The target is a virion structural protein from Candidatus Scalindua sp.

Target sequence: MADKVQYAMSITPIEELTSSEDSSVHDILSPVTGKSLGGNNELDLTGLIDGSLGYNNGTVAYLSVTSGGVPLNADATDRRLIIIKNTGFLYSDATTLGAVTTENFTVTVGAKVIAELGPGDVVVLPNAAGGAVDLECNEFTLTSDSSAIACEFLAVTL

Starting minibinder sequence: SAFLRFLEEELPERAEEIKQRVEAVFRNPESSPRETFHAAKTEAYAGLFEAMNAGEIPPEAIVAQRDAIKEYLEELQEKYLNQ

Modelled complex:
């Protein structure tokens, strides 16, 4: 069986429903239903685990995201999927998380800021096979406001 | 090339090695021009990351070179793979 990556996203908007007449009885969190905002996919990728960046060297290697801006990785090959996570911790070393942080970092591709990630936030960027868009780690710049934030990422081979 | 000037000024002991690694990709190309360009780009960035990991340049110096690298590789691609 070939290596695979499964990913899924579940998004549930929640309203707090309050009656002006008796809010203590109606402090109910009500999920907004009937929408299909989540998604999932499975990627059957030759050499995926061995050829992927971020998890596949026998160790997890955290990236230090600093205020000067750091490239995600030197690799310039097209990727099928890039996932970037603000761990919510300061960077200590490649295998060690530091203290908890509330600091965000931005994700920039080329000259365009495409996301700002707070603690625990994840960006998931699929790149369907056969498309005209290049998705390359070296084009990503991660920039914090002031601290070195520990980042996890996965870049799946095409 | 602005990239070669950067290498000579900031990384003089690595400049020729990085240049030769990149050019070697165009001299022995992949199966397509697109794959060749990506492989050459990886060699350029790998050289810069090695220098950064050795403490010779900061990460932001690599970010600052992104456009210069692209221009250098486009010039090389024209020279070696212009079809």
């Amino acid at each position: 069986m070939a290596d695979k990556v499964q990913y899924a996203m579940s998004i549930t908007p929640i309203e707090e429903l309050t009656s002006s007449e008796d809010s203590s009885v109606h402090d109910i969190l009500s999920p907004v239903t009937g929408k299909s905002l989540g998604g999932n996919n499975e990627l059957d990728l030759t050499g995926l685990i061995d050829g992927s960046l971020g998890y596949n060297n026998g160790t997890v290697a955290y990236l230090s995201v600093t205020s000067g801006g750091v490239p995600l990785n030197a690799d310039a090959t097209d990727r099928r999927l890039i996932i970037i996570k603000n761990t919510g911790f300061l960077y200590s070393d490649a295998t060690t998380l530091g203290a908890v942080t509330t600091e965000n970092f931005t994700v920039t591709v080329g000259a365009k800021v495409i996301a700002e990630l707070g603690p625990g936030d994840v960006v998931v960027l699929p790149n369907a096979a056969g498309g005209a868009v290049d998705l390359e780690c070296n084009e990503f710049t991660l920039t914090s406001d002031s601290s070195a934030i520990a980042c996890e990422f996965l870049a799946v081979t095409l | 090339s602005a990239f070669l000037r950067f290498l000579e000024e900031e990384l003089p002991e690595r400049a020729e090695e990085i240049k030769q690694r990149v050019e070697a990709v165009f001299r022995n190309p992949e199966s397509s021009p697109r794959e060749t360009f990506h492989a050459a780009k990886t060699e350029a960035y790998a050289g810069l990351f090695e220098a950064m990991n050795a403490g010779e340049i900061p990460p932001e110096a690599i970010v600052a070179q992104r456009d210069a690298i692209k221009e250098y590789l486009e010039e090389l691609q024209e020279k070696y793979l212009n079809q």

All structures and binding outcomes described here are computed predictions, not measurements.

What happens in the first round, when the binder takes the mutation T42->H?

The mutation is expected to reduce affinity, so the starting sequence remains the working design. T42, on the binder's third helix, makes a hydrogen bond to the backbone of target A76. With histidine there, the binder cannot be placed reliably on the target. A short side chain may be needed this close to the target loop.

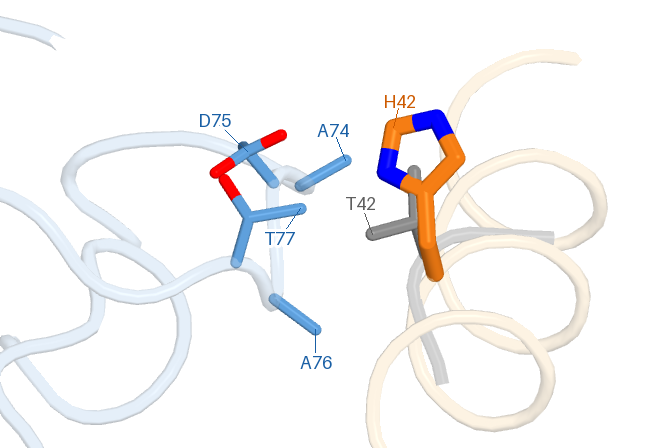
T42->H is shown with the old side chain in gray, the new one in orange and target A74, D75, A76 and T77 in blue. Only one of the repeated predictions is pictured each time, with dashes for its possible hydrogen bonds; a bond that most other predictions lack is treated as absent in the text.

How does the charge reversal E60->K, on the fourth helix, play out?

Lower affinity is predicted, and the glutamate stays. Binder E60 rests against target G68, while the lysine variant has no dependable binding position. E60 forms no salt bridge with the target, so its contacts do not explain the loss.

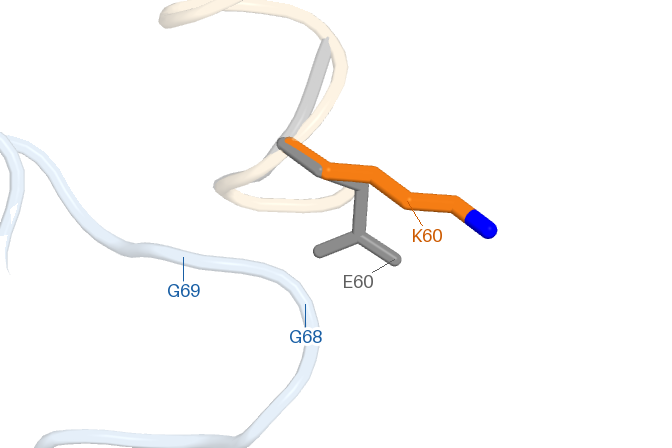
E60->K appears near target G68 and G69, with the variant laid onto the earlier design's pose.

What does Y45->S do on the third helix?

It is expected to enhance affinity greatly, and this variant becomes the working design. Binder Y45 lies against target A74 and N138, whereas serine keeps the A74 contact and forms a hydrogen bond with N138. Elsewhere, binder R66 gains a hydrogen bond to the backbone of target F140 but loses its salt bridge with E139, and binder H38 loses its contacts with target E136. The smaller side chain probably lets the helices settle into a better fit while giving N138 a polar partner.

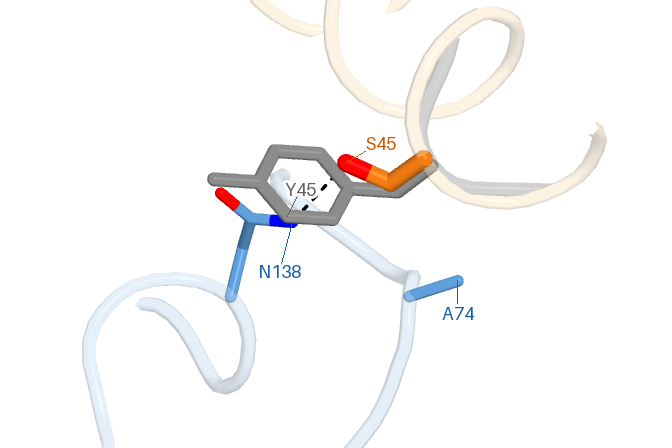
Y45->S is shown beside target A74 and N138.

What follows from I62->T on the fourth helix?

A large drop in affinity is expected, and the mutation is set aside. Binder I62 sits against the ring of target P71, and with threonine the modelled complex becomes uncertain. Threonine is smaller and more polar, so it likely makes a poorer partner for that nonpolar ring.

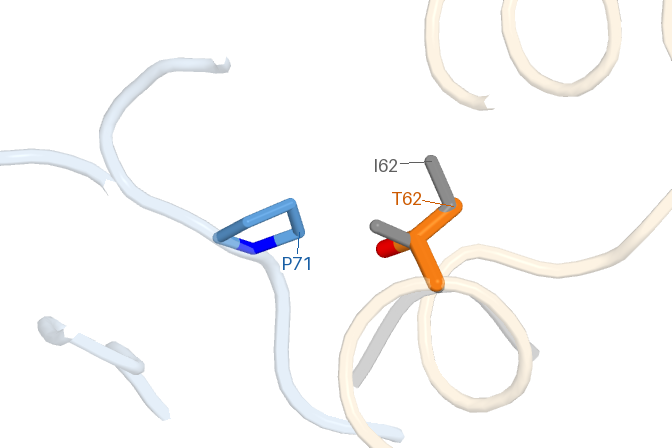
I62->T is shown next to target P71.

And if the mutation at that position is I62->L?

This too is expected to reduce affinity sharply, so I62 stays. Leucine matches isoleucine in size and nonpolar character, yet no convincing bound arrangement emerges. Since the two branch at different carbons, the contact with target P71 seems to depend on shape as well as hydrophobicity.

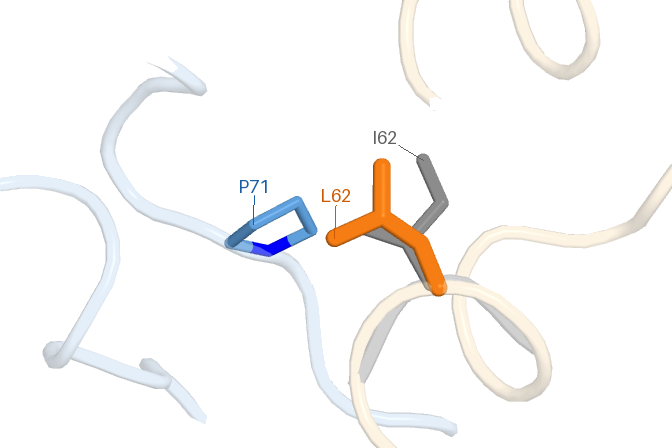
The close-up shows I62->L with target P71.

What comes of R34->K, which trades one positive side chain for another on the third helix?

Predicted affinity rises, and K34 joins S45 in the working design. Both arginine and lysine form salt bridges with target D78 and D134. Lysine may fit between these acidic loop residues more comfortably, but the contacts are the same and do not account for the gain.

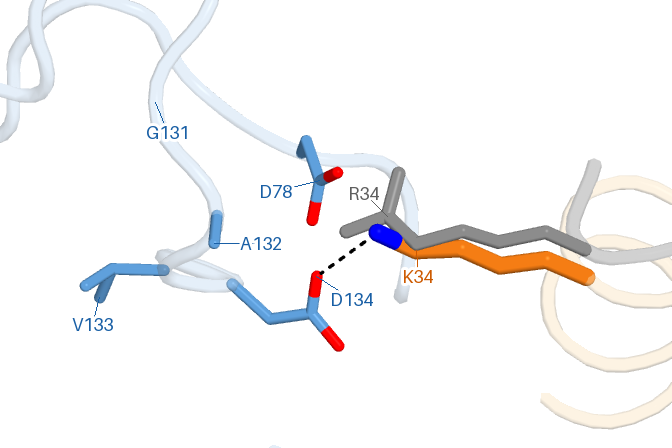
R34->K is shown with target D78, D134 and neighboring residues.

How does the working design respond to K34->L?

The mutation is expected to reduce affinity, and lysine is retained. Both salt bridges, to target D78 and D134, disappear, and leucine makes no lasting contact in their place. This acidic patch appears to call for a long, positively charged side chain.

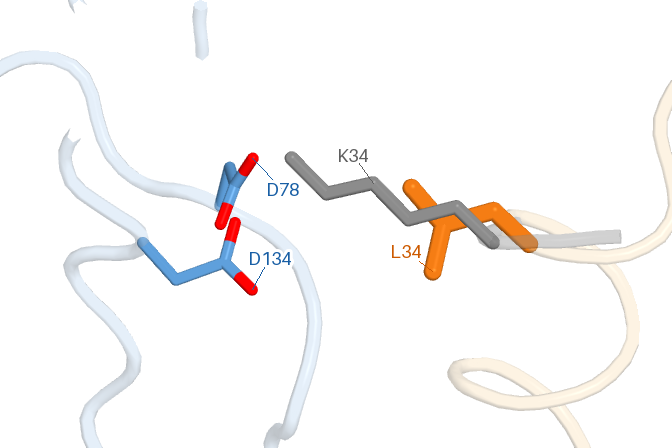
K34->L is shown with target D78 and D134.

What is the effect of I62->W?

Affinity is predicted to fall steeply, leaving the working design unchanged. Where isoleucine meets target P71, tryptophan leaves the binder's placement in doubt, perhaps because its rings crowd the loop. Together with the threonine and leucine rounds, this suggests a space closely matched to isoleucine.

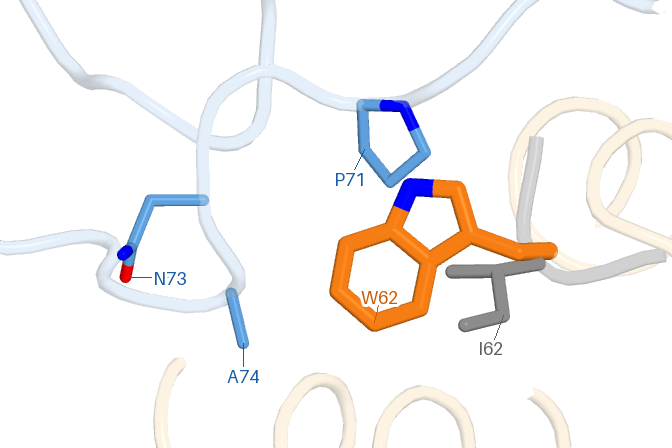
I62->W appears alongside target P71, N73 and A74.

What about F49->R, on the third helix?

This round is expected to reduce affinity greatly, and F49 is kept. Its ring lies across target P71, N73 and A74, while the arginine variant finds no well-defined position. A flexible, charged chain probably cannot replace a flat, nonpolar face on this uncharged stretch of loop.

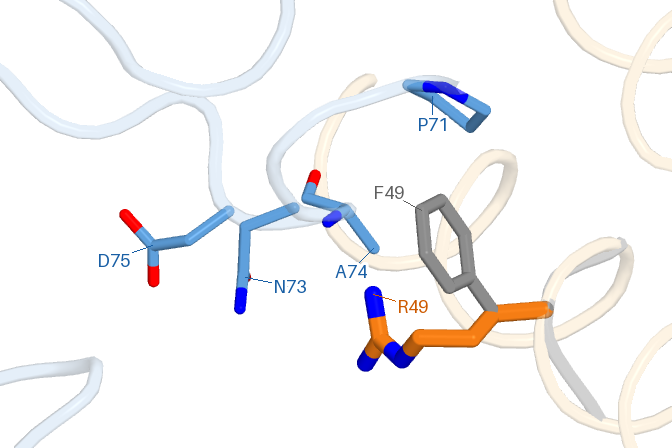
F49->R is shown near target P71, N73, A74 and D75, with the variant superimposed on the earlier design's pose.

Where does T42->R lead?

It leads to much lower predicted affinity and is not carried forward. In the working design, T42 touches target D75 as well as hydrogen bonding to the backbone of A76. Arginine could in principle pair with D75, but the prediction settles on no reliable complex. As with histidine, the likely trouble is too much bulk where the helix approaches the loop.

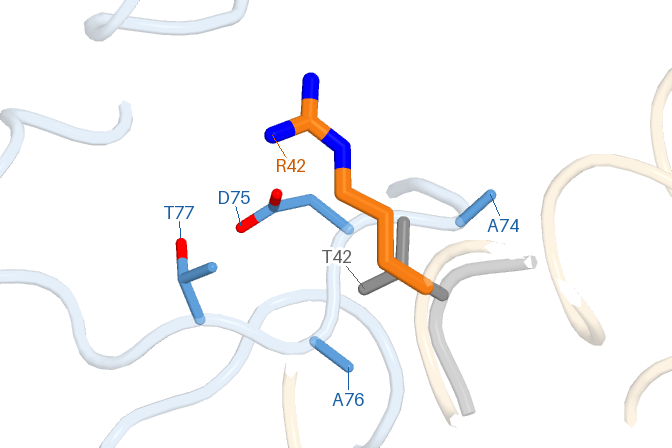
T42->R is shown against the target stretch from A74 to T77.

How does F49->Q fare?

A large loss of affinity is expected, so phenylalanine remains. Glutamine still touches target A74 and adds a hydrogen bond to its backbone, but it gives up P71 and N73. Binder V63 also loses its contact with target P71. One new hydrogen bond apparently cannot make up for the ring's broad coverage of the loop.

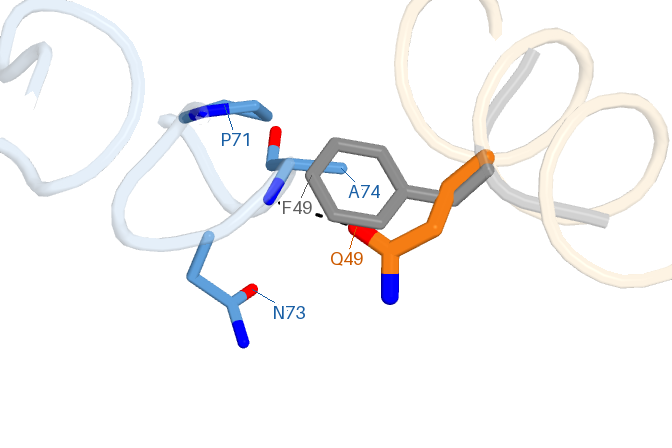
F49->Q is shown with target P71, N73 and A74.

What does V63->I bring to the fourth helix?

Affinity is expected to stay about the same, and the working design keeps valine. Isoleucine preserves the contacts with target P71 and T141 and also reaches V70, while binder K41 loses its contact with target N138. The changes may offset each other, and the position seems to have room for either branched, nonpolar residue.

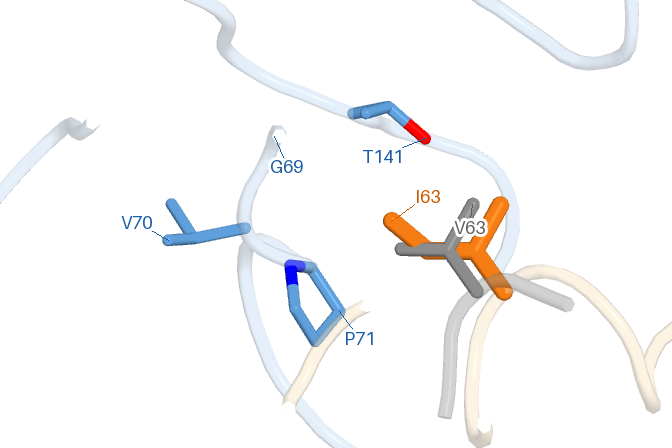
V63->I appears with target G69, V70, P71 and T141.

What happens with R66->A, one turn along the same helix?

The mutation is expected to reduce affinity severely and is discarded. Binder R66 hydrogen bonds to the backbones of target N138 and F140, makes another such bond to T141, and lies against E139. Alanine has neither the reach nor the side-chain donors for this, which plausibly explains why the variant's binding position is unresolved.

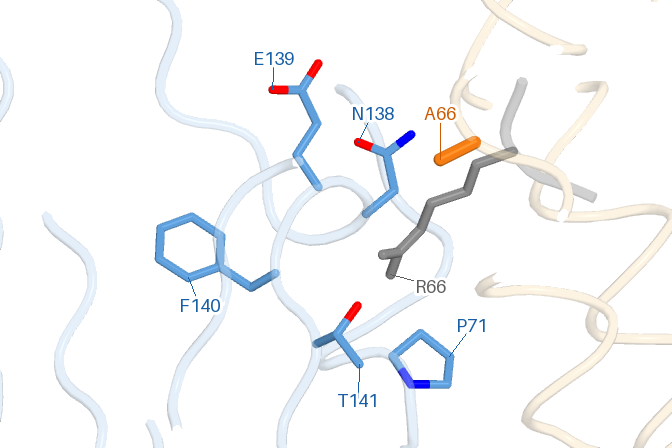
R66->A is shown with target P71 and the stretch from N138 to T141.

How does a round with F49->V turn out?

Predicted affinity drops a long way, and F49 again stays. No trustworthy complex is modelled for the variant. Valine is nonpolar but probably too short to span target P71, N73 and A74 as phenylalanine does, so hydrophobicity alone seems insufficient here.

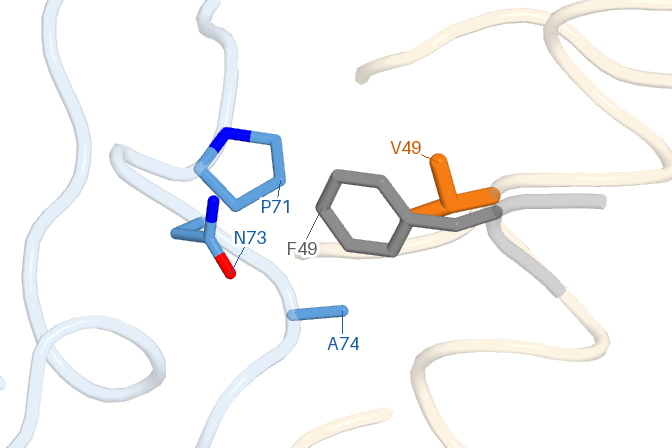
The close-up shows F49->V beside target P71, N73 and A74.

What is the result of H38->K on the third helix?

This mutation is expected to enhance affinity, and it enters the working design alongside K34 and S45. Like histidine, lysine touches target A76 and hydrogen bonds to its backbone, but it also forms salt bridges with target D78 and E136. The gain likely comes from adding complementary charge without giving up the existing hold on the loop.

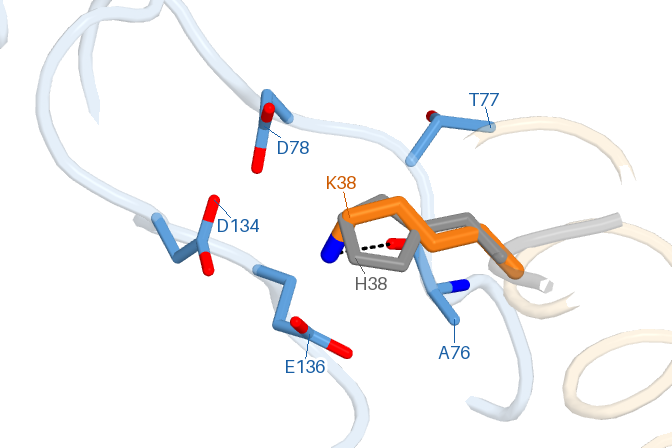
H38->K is shown among target A76, T77, D78, D134 and E136.

What if F49->Y adds a hydroxyl to the ring?

Reduced affinity is expected, though the loss is smaller than with the other replacements of F49, and tyrosine is not adopted. It keeps the contacts with target P71, N73 and A74 and adds hydrogen bonds to their backbones, so the contacts alone do not explain the result. One possibility is that removing water from the hydroxyl costs more than those bonds return.

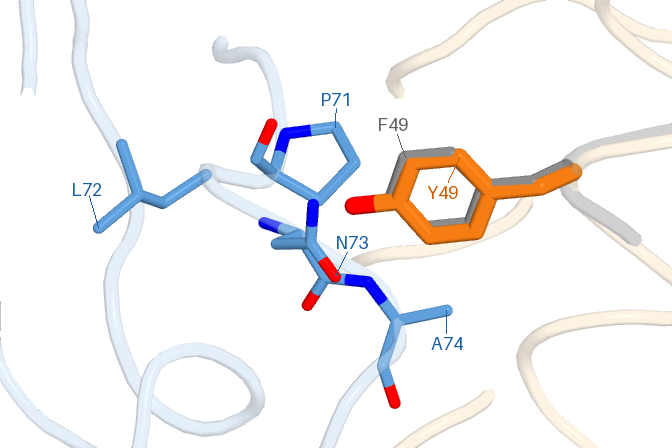
F49->Y appears with target P71, L72, N73 and A74.

How does R66->K compare with the working design?

It is expected to reduce affinity greatly, so arginine stays. Lysine keeps the hydrogen bond to target T141, but bonds to the backbone of E139 in place of N138 and F140. Binder K38 also loses its hydrogen bond to the backbone of target A76. With the alanine round, this suggests that the site depends on arginine's broad array of hydrogen bond donors more than on charge alone.

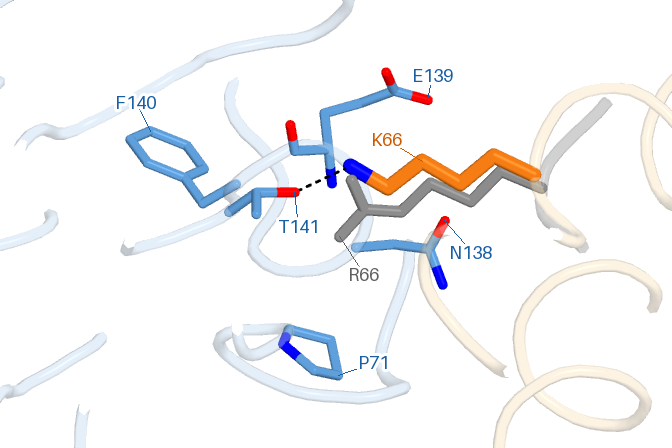
R66->K is shown with target P71, N138, E139, F140 and T141.

The best design overall carries R34->K/H38->K/Y45->S. Its interface is modelled with confidence, and its predicted affinity is far higher than that of the starting design.

Final sequence: SAFLRFLEEELPERAEEIKQRVEAVFRNPESSPKETFKAAKTEASAGLFEAMNAGEIPPEAIVAQRDAIKEYLEELQEKYLNQ

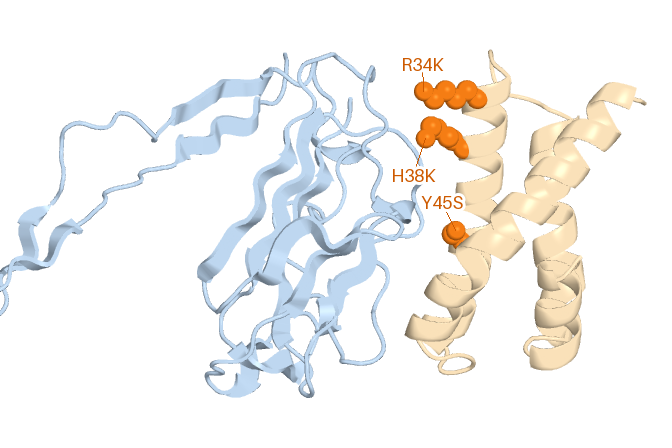
The whole final complex is shown with the target in pale blue, the binder in pale orange and the side chains changed by R34->K/H38->K/Y45->S as orange spheres.

Against this target, the predictions favor a third helix that presents lysines to the acidic residues. In the final model, binder K34 pairs with target D134, K38 with D78 and E136, and the untested K41 with E136 and E139. Further along that helix they favor small hydroxyl side chains, with binder T42 bonding to the backbone of target A76 and binder S45 to target N138.

Around target P71, the preference is for nonpolar binder residues of particular shapes: phenylalanine at 49, isoleucine at 62, and valine or isoleucine at 63. Arginine is favored at binder position 66, where it bonds to target N138, F140 and T141, and glutamate does better than lysine at 60 for reasons that remain unclear.

The predictions argue against bulky residues at binder positions 42 and 45, removing the positive charge at 34, and giving up the aromatic ring at 49. They also discourage treating similar residues as interchangeable, since I62->L, R66->K and F49->Y are all expected to reduce affinity.